The target is a putative transcriptional regulator from Spirochaeta africana.

Target sequence: MNMSREREPGADYAEVFKALGDPLRVRIFQLLLRVGEPVCVCEIVDALEQPQYQISRHMAVLKRAGLVGYRREGTWVYHYPLRPAGFSDGVWGELQQSFAGDELLGEDLRRLQARMRLREAGRCVVGLQESCDC

Starting minibinder sequence: SKENREMKEFMKELYDEVDEDTAEDVAYIAQLAIYQNNDPEVKRTARELLAKVEERYPEILAKLQ

This is the structural model for those sequences.
Amino acid sequence: MNMSREREPGADYAEVFKALGDPLRVRIFQLLLRVGEPVCVCEIVDALEQPQYQISRHMAVLKRAGLVGYRREGTWVYHYPLRPAGFSDGVWGELQQSFAGDELLGEDLRRLQARMRLREAGRCVVGLQESCDC
Amino acid sequence: SKENREMKEFMKELYDEVDEDTAEDVAYIAQLAIYQNNDPEVKRTARELLAKVEERYPEILAKLQ
């Protein structure tokens, strides 16, 4: 648990389900589950073609639910999936298989993998790419 | 840019609304903006937001370290 207060029975499960009850948060989480290494927020922004403020607020929801962890390395914040207490490795495996069957989620993952080729020595070096206001 | 204007507006809303229940999330969002956004005004706004959380909810920052 990432909270110090005592919680009602079932509340931790409910928070996980609420956190995944949004299409964009599912898109974010499946990227983290499937890509196999930690990713920077700018890579998620580019892969999902969503503005940073949307990705940031949704990441906070996932983090609060115990689905996402992060660590800072220099000027980069890398994100990785977490398995909340009470959920088995098998559940995560089934989720990954289900996501792999979805063509649109597959496109998100391919865009992320393409974006990650901008890394140097496996590390993020390219931040938010300038978008056109036109 | 439009995205940077939207990020600043979002953080200003968080500045007005932050409380002990949201402080950890708000600090996280501010840190992302400080480290991942290249716009100096976004960074400055994010630093002001983080400073407010540090001042009012210092226990939250101890948890983040």
């Amino acid at each position: 648990m990432n909270m110090s207060r005592e919680r009602e029975p079932g509340a931790d499960y409910a928070e996980v389900f609420k956190a995944l009850g949004d299409p964009l948060r599912v898109r974010i989480f499946q990227l983290l589950l499937r890509v196999g290494e930690p990713v920077c927020v700018c890579e998620i922004v580019d892969a999902l073609e969503q503005p940073q403020y949307q990705i940031s607020r949704h990441m906070a929801v996932l983090k609060r639910a115990g689905l996402v962890g992060y660590r800072r390395e220099g000027t980069w914040v890398y994100h990785y999936p977490l398995r909340p207490a009470g959920f088995s490795d098998g559940v995560w495996g089934e989720l990954q298989q289900s996501f792999a069957g979805d063509e649109l989620l597959g496109e998100d993952l391919r865009r992320l993998q393409a974006r990650m080729r901008l890394r140097e020595a496996g590390r993020c070096v390219v931040g938010l790419q300038e978008s056109c206001d036109c | 840019s439009k995205e940077n204007r939207e990020m600043k507006e979002f953080m200003k809303e968080l500045y007005d609304e932050v409380d002990e229940d949201t402080a950890e999330d708000v600090a996280y969002i501010a840190q992302l903006a400080i480290y991942q956004n290249n716009d100096p005004e976004v960074k400055r706004t994010a630093r002001e937001l983080l400073a407010k959380v540090e001042e009012r909810y210092p226990e939250i920052l101890a948890k983040l370290q």

Every structure and binding outcome here is computed, and none has been measured.

## Candidate 1: E3L and N37D

The swaps E3L and N37D are predicted to leave the binder less able to bind the target, so the starting design remains the reference, our best so far. L3 still touches target P51 but loses glutamate's hydrogen bond to target S131. In a binder loop, D37 gives up asparagine's hydrogen bond to target Q52 and only grazes target L128. Either lost bond could outweigh the benefit of removing a negative charge near target D133.

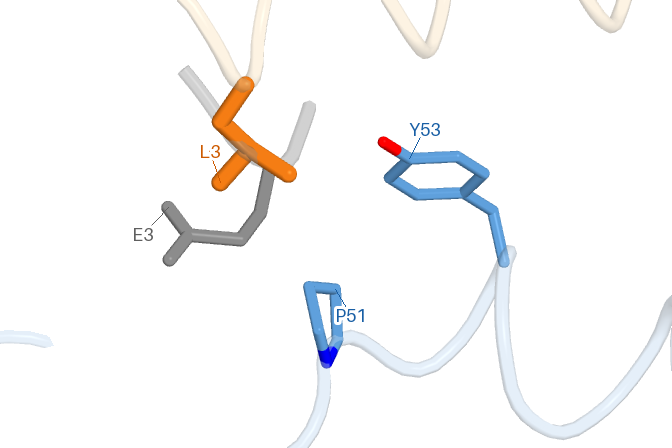
E3L near target P51 and Y53, with the old binder overlaid on the new pose, the old side chain gray, the new one orange and target residues blue. Throughout, dashed lines are the polar contacts of just the one model drawn; some don't hold up in repeat predictions, and the text doesn't count them.

## Candidate 2: Y35A and A62E

Compared with the reference, the computed outcome for Y35A with A62E is a gain, and both swaps carry forward. Y35, on the binder's second helix, leans against target R72 and T75, whereas alanine only skims target T75, W76 and V77. Binder L32 now reaches target V41, so removing the ring may let the helix settle better. Position 62, on the binder's fourth helix, has no lasting target contact in either form, though it could still contribute.

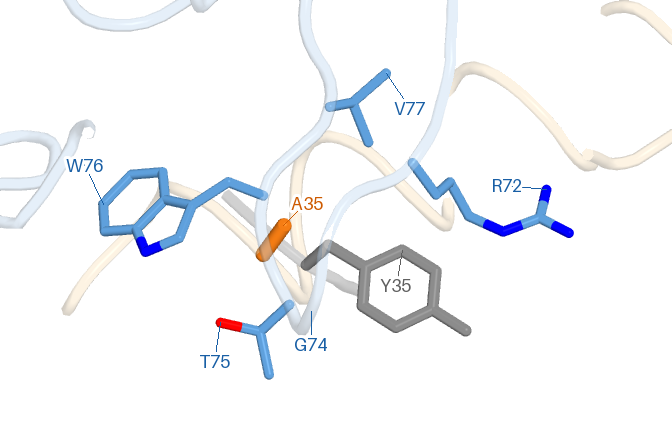
Y35A beside target R72, T75, W76 and V77.

## Candidate 3: F10M and Y28E

Together, F10M and Y28E make for a far worse predicted binder, and neither is kept. In the reference, binder F10 rests against target Y53 and R57, while binder Y28 lies across target M59, A60, K63 and Y70 and hydrogen-bonds to H79. The candidate cannot be placed reliably on the target, so its new contacts are unknown. Trading a well-surrounded ring for a charged group is plausibly costly, but F10M may share the blame.

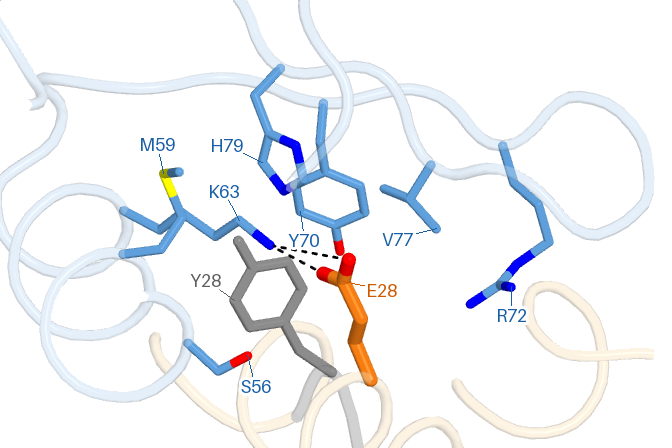
Y28E with target residues including M59, K63, Y70 and H79.

## Candidate 4: E3H and Q36E

The expected effect of E3H with Q36E is to strengthen binding, and the pair joins the reference. On the binder's first helix, H3 exchanges a hydrogen bond to target S131 for contact with target P51.

On the second helix, E36 stays against target V41 and W76. Glutamine hydrogen-bonds to the target backbone at V41 and V77; glutamate does so at V41 and C42, and its own backbone bonds to that of target L128. A carboxylate is a good partner for backbone NH groups, which could explain the gain, although neither swap is tested alone.

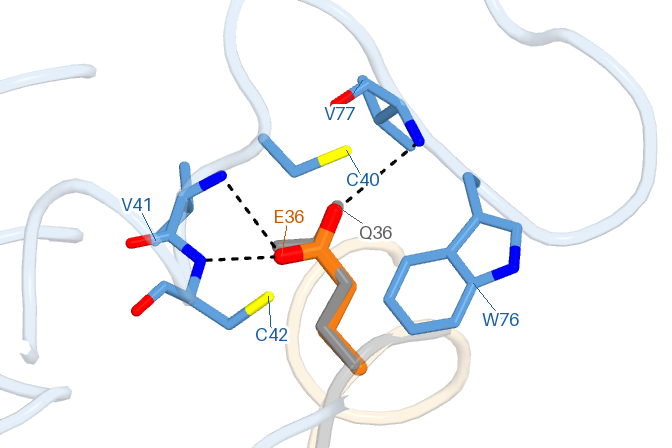
Q36E among target C40, V41, C42, W76 and V77.

## Candidate 5: E6Q

The E6Q variant is predicted to bind about as well as the reference, which stays unchanged. Glutamate and glutamine at this first-helix position both lie against target Y53. They are nearly the same shape, so the contact seems to depend little on charge.

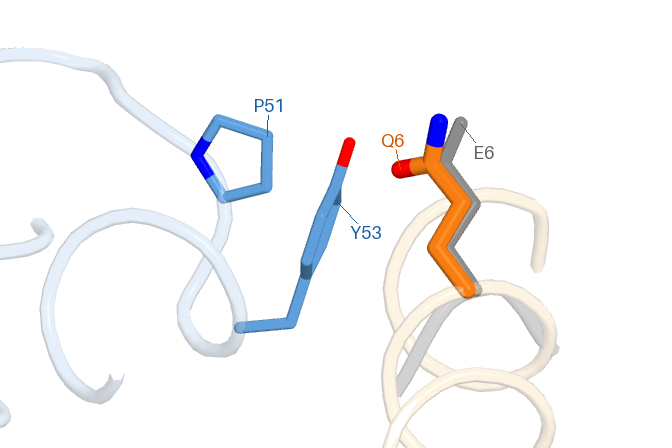
E6Q next to target P51 and Y53.

## Candidate 6: A35F and E62A

For A35F with E62A, the modelled outcome is a large loss, and both are dropped. Binder F35 presses against target R72 and T75, much as the original tyrosine does, while binder position 62 still has no stable partner. This roughly reverses candidate 2 and suggests that a ring fits poorly here despite the added contact. Once again, though, the two positions change together.

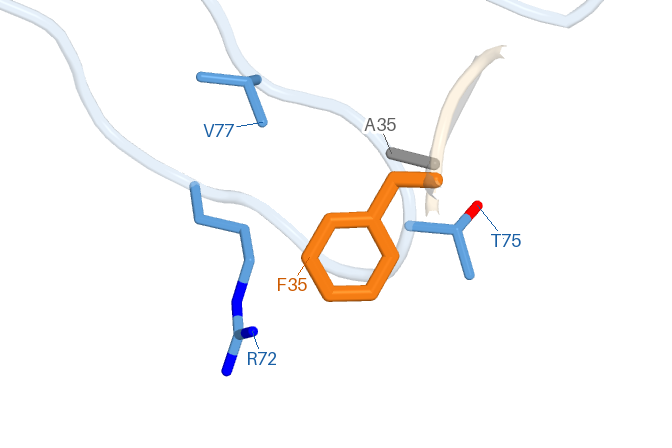
A35F beside target R72, T75 and V77.

## Candidate 7: F10Y and P40M

F10Y and P40M make for essentially unchanged predicted binding, so the reference stands. Binder Y10 meets target Y53 and R57 just as phenylalanine does, suggesting that the shared ring does the work and the hydroxyl adds little. Position 40, on the binder's third helix, makes no consistent target contact as proline or methionine.

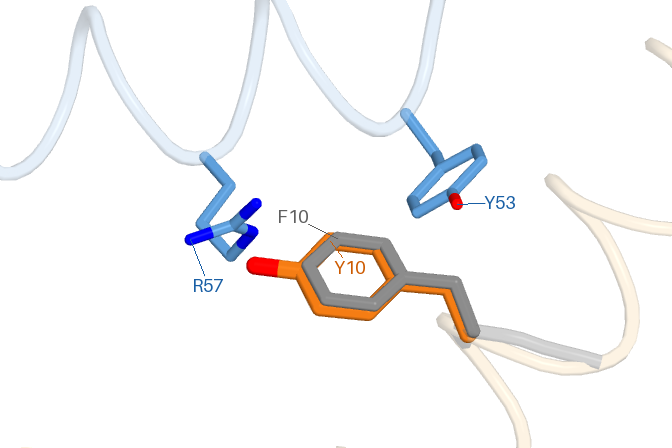
F10Y with target Y53 and R57.

## Candidate 8: A33F

A33F is expected to weaken binding and is not kept. Alanine at this second-helix position just brushes target Q52, whereas phenylalanine spreads over target Q52, Y53 and S56, and binder L32 also gains contact with S56. More contact need not mean a better fit: the ring may crowd this fairly polar patch, or screen its polar groups from water without offering hydrogen bonds in return.

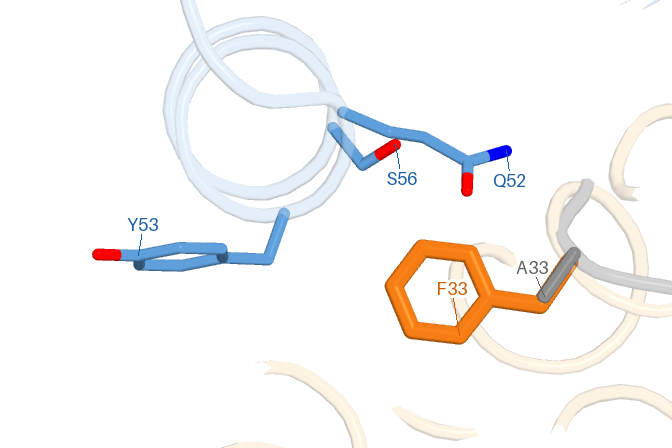
A33F near target Q52, Y53 and S56.

## Candidate 9: Q31M

Q31M is predicted to leave the binder better able to bind, and this candidate becomes the reference. Glutamine, on the second helix, hydrogen-bonds to target R72. Methionine gives up that bond and nestles against target Y70, R72 and V77. Its flexible, nonpolar side chain probably suits a surface formed by a ring, a valine and arginine's hydrocarbon stem. At the binder's N-terminus, S1 also picks up contact with target S131.

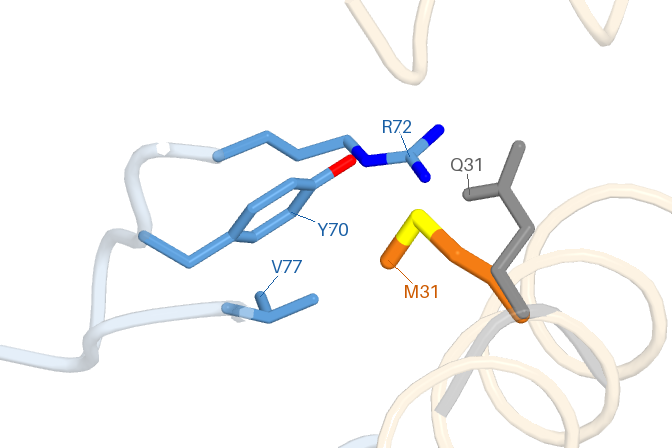
Q31M among target Y70, R72 and V77.

## Candidate 10: L32F

Against the new reference, the computed result for L32F is a loss, so leucine stays. From the second helix it fits against target V41 and V77; phenylalanine keeps those partners and extends to target S56 and H79. Binder E13 gains a salt bridge to target R57, but binder S1 and H3 lose their contacts with S131 and P51. Binder E36 also loses a hydrogen bond that it makes to the target's V77 backbone in this reference. The larger ring may be nudging the whole interface out of position.

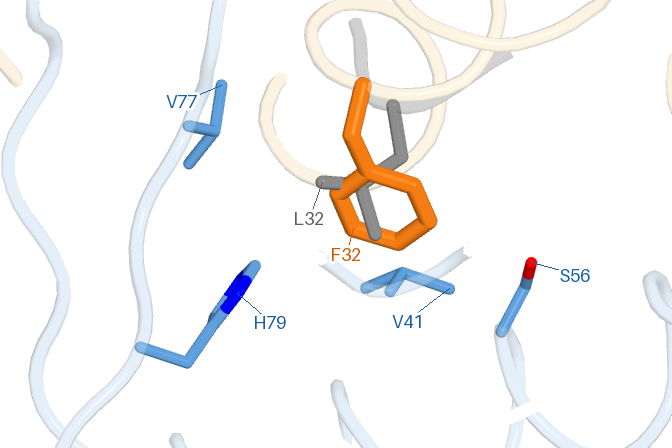
L32F with target V41, S56, V77 and H79.

## Candidate 11: N4D and F10M

N4D and F10M, both on the first helix, make for a worse binder in the prediction and are discarded. N4 has no regular partner, while D4 brings a negative charge close to target E130. M10 still touches target Y53 and R57, but without a flat aromatic face. Binder E36 loses its bonds to the target backbone at V77 and L128, although binder E13 gains a salt bridge to target R57. Repulsion, the missing ring or both could be responsible.

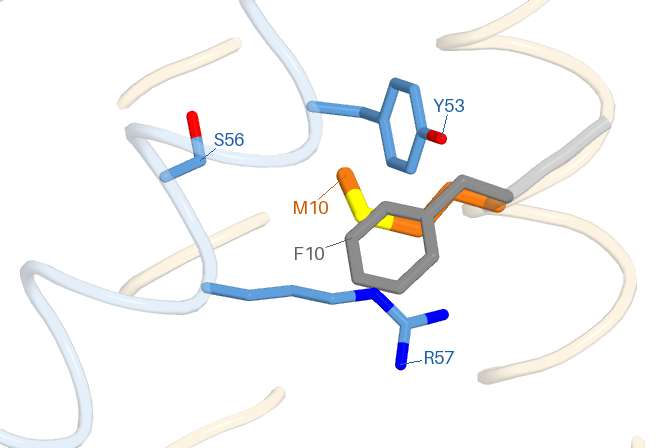
F10M near target Y53, S56 and R57.

## Candidate 12: D19N and A33F

The modelled effect of D19N with A33F is weaker binding, and the reference holds. Binder position 19 sits in a loop, with no persistent target contact before or after. F33 replaces alanine's light touch on target Q52 with fuller contact against Q52 and Y53, and binder E36 loses its bond to target V77. Since A33F is unfavorable alone, it may be explanation enough.

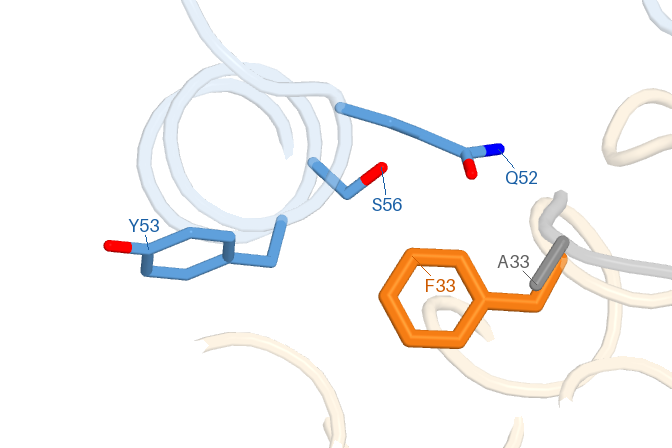
A33F alongside target Q52, Y53 and S56.

## Candidate 13: E6Q and A33F

The variant carrying E6Q and A33F is predicted to be less able to bind and is set aside. Binder Q6 now only grazes target Y53, while F33 reaches beyond alanine to cover target Q52, Y53 and S56. Binder H3 also slips off target P51. E6Q makes little difference by itself in candidate 5, which points to the ring as the likelier cause.

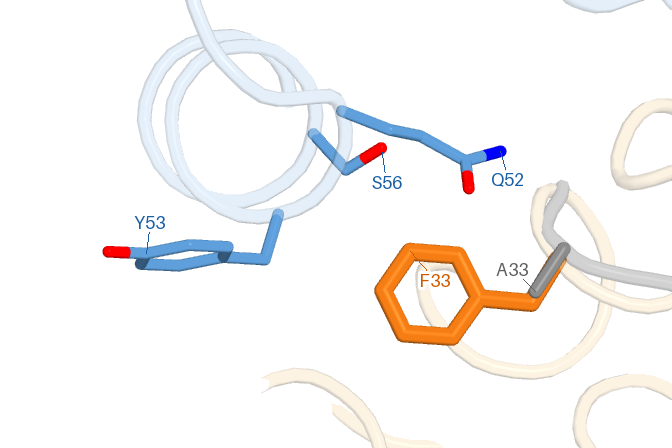
Target Q52, Y53 and S56 around the A33F swap.

## Candidate 14: T22N and A33F

For T22N with A33F, the computed outcome is a loss, and neither carries forward. On the second helix, T22 has no stable target contact and N22 merely brushes target R64. F33 again moves against target Q52 and Y53, while binder M7 loses its contact with Q52. The new ring may compete for a surface that the first helix already uses.

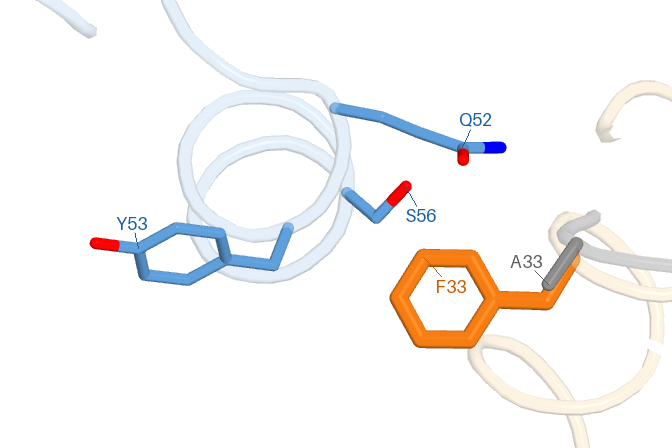
A33F with target Q52, Y53 and S56.

## Candidate 15: A33F

A33F alone, now in a design containing M31, is expected to weaken binding, so alanine remains. The ring takes up contact with target Q52 and Y53, while binder M7 parts from Q52 and binder S1 from target S131. Those changes match candidate 14, so they can arise without T22N, and they fit the idea of crowding.

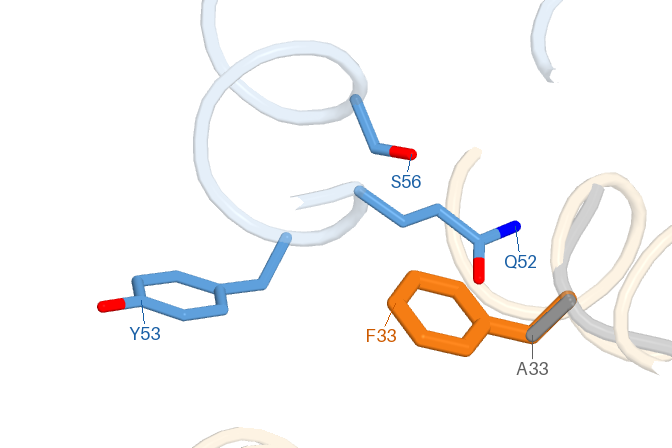
A close view of A33F and target Q52, Y53 and S56.

## Candidate 16: L32F and E36Q

L32F and E36Q make for a far worse modelled binder, and both are rejected. In the reference, binder L32 and E36 share target V41 and V77, with E36 hydrogen-bonding to the target backbone at V41, C42, V77 and L128. No trustworthy arrangement emerges for the new complex, so its contacts cannot explain the result. L32F alone is less damaging, which suggests that glutamate's charge matters here, at least beside a bulkier neighbor.

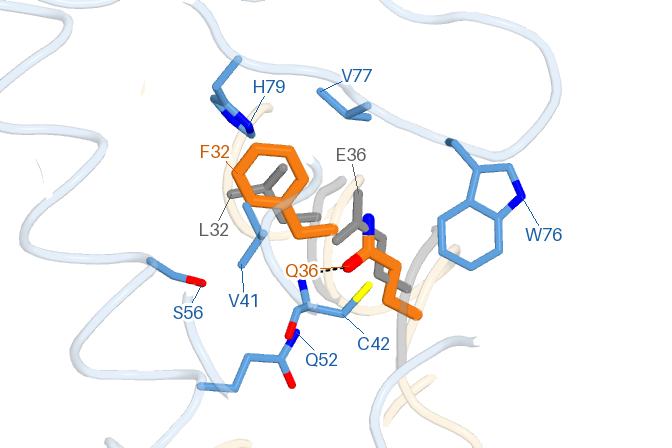
E36Q and L32F with target residues including V41, C42, S56, W76 and V77.

## Candidate 17: A33F and R56L

Combining A33F with R56L is predicted to weaken binding, leaving the reference in place. Binder position 56, on the third helix, holds no lasting target contact as arginine or leucine. F33 once more extends past alanine's reach onto target Q52, Y53 and S56, and binder E36 loses its bond to target V77. The ring probably accounts for the decline.

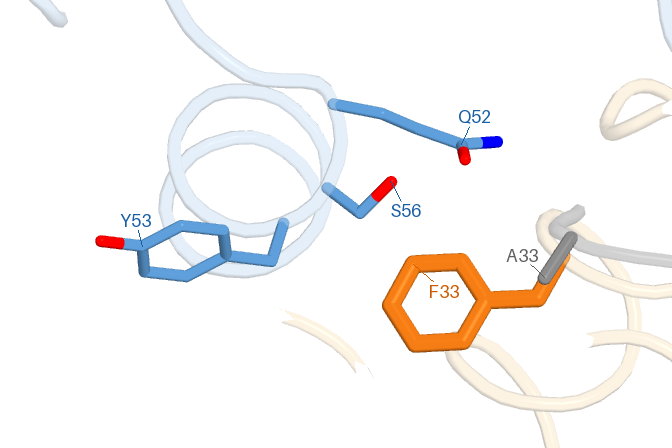
A33F beside target Q52, Y53 and S56.

## Candidate 18: A33F and N37A

A33F with N37A is expected to leave the binder far less able to bind, and neither is adopted. Binder A37 cannot make asparagine's hydrogen bond to target Q52 and only skims target L128. F33 leans on Q52, and binder M7 loses hold of it. The drop exceeds that for A33F alone, suggesting that taking away Q52's polar partner adds to the cost of crowding it.

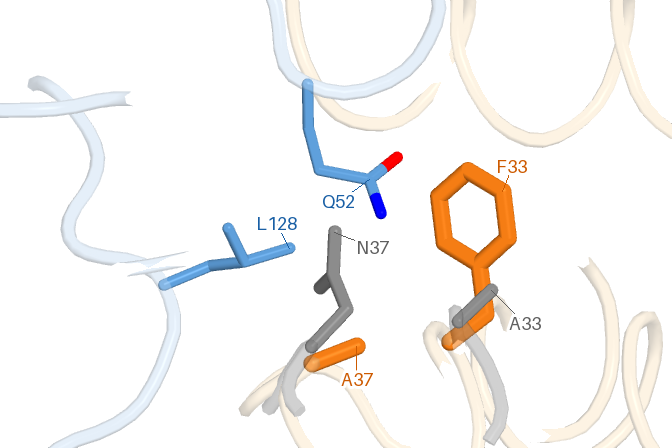
A33F and N37A near target Q52 and L128.

## Candidate 19: T22N

Relative to the reference, the predicted outcome for T22N is a loss, so threonine stays. Neither side chain engages the target consistently here. Binder S1 loses contact with target S131, and binder E36 loses its bond to target V77, but the contacts do not reveal how this swap would cause either change.

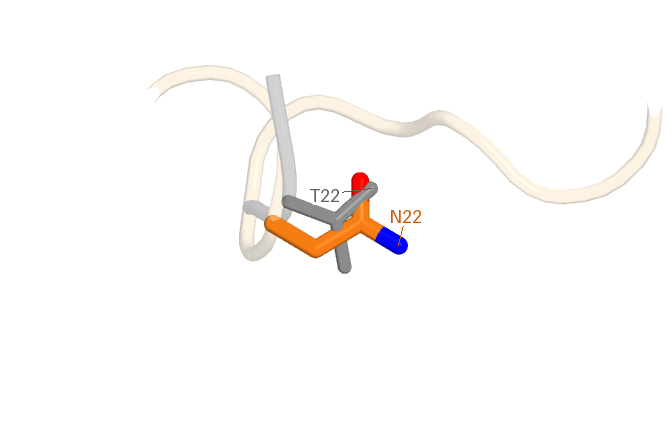
T22N, with no target residue near enough to be drawn.

## The resulting design

The best design overall is candidate 9, which carries E3H, Q31M, Y35A, Q36E and A62E. It is predicted to bind far better than the starting design, and its interface is modelled with confidence.

Final sequence: SKHNREMKEFMKELYDEVDEDTAEDVAYIAMLAIAENNDPEVKRTARELLAKVEERYPEILEKLQ

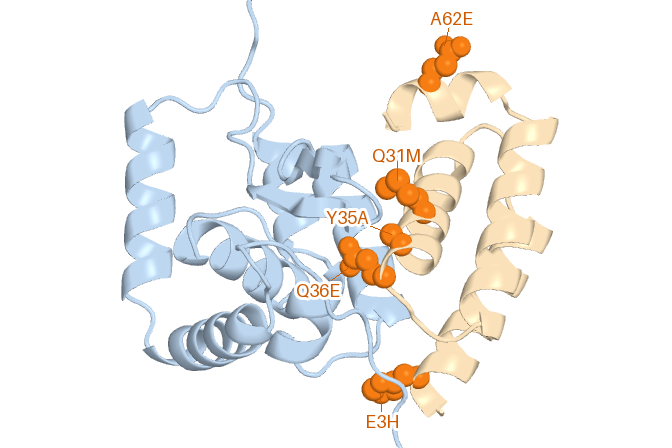
The whole final complex, with the target pale blue, the binder pale orange and side chains that differ from the start as orange spheres.

## What this target wants

The predictions favor an interface built around the binder's second helix. Methionine at 31 covers target Y70, R72 and V77, leucine at 32 fits target V41 and V77, and glutamate at 36 bonds to the target backbone around V41 and C42. Binder Y28 spans the surface from target M59 to H79, though it is never changed alone. Binder E24 and D25 form salt bridges with target K63 and R64, and binder I29 touches target S56 and A60, but alternatives to these are untested.

Around that core, the favored designs keep an aromatic ring at binder position 10, either phenylalanine or tyrosine, against target Y53 and R57. They also keep binder M7 against target Q52 and binder N37 as its hydrogen-bond partner. Binder position 6 accepts glutamate or glutamine.

Above all, the predictions discourage extra bulk on the second helix. Alanine is preferred to phenylalanine at 33, and leucine to phenylalanine at 32. Paired swaps suggest, less firmly, avoiding a ring at 35 and acidic residues at 4, 28 and 37. Against this target, a side chain that fits the available space appears to be worth more than one that simply touches more residues.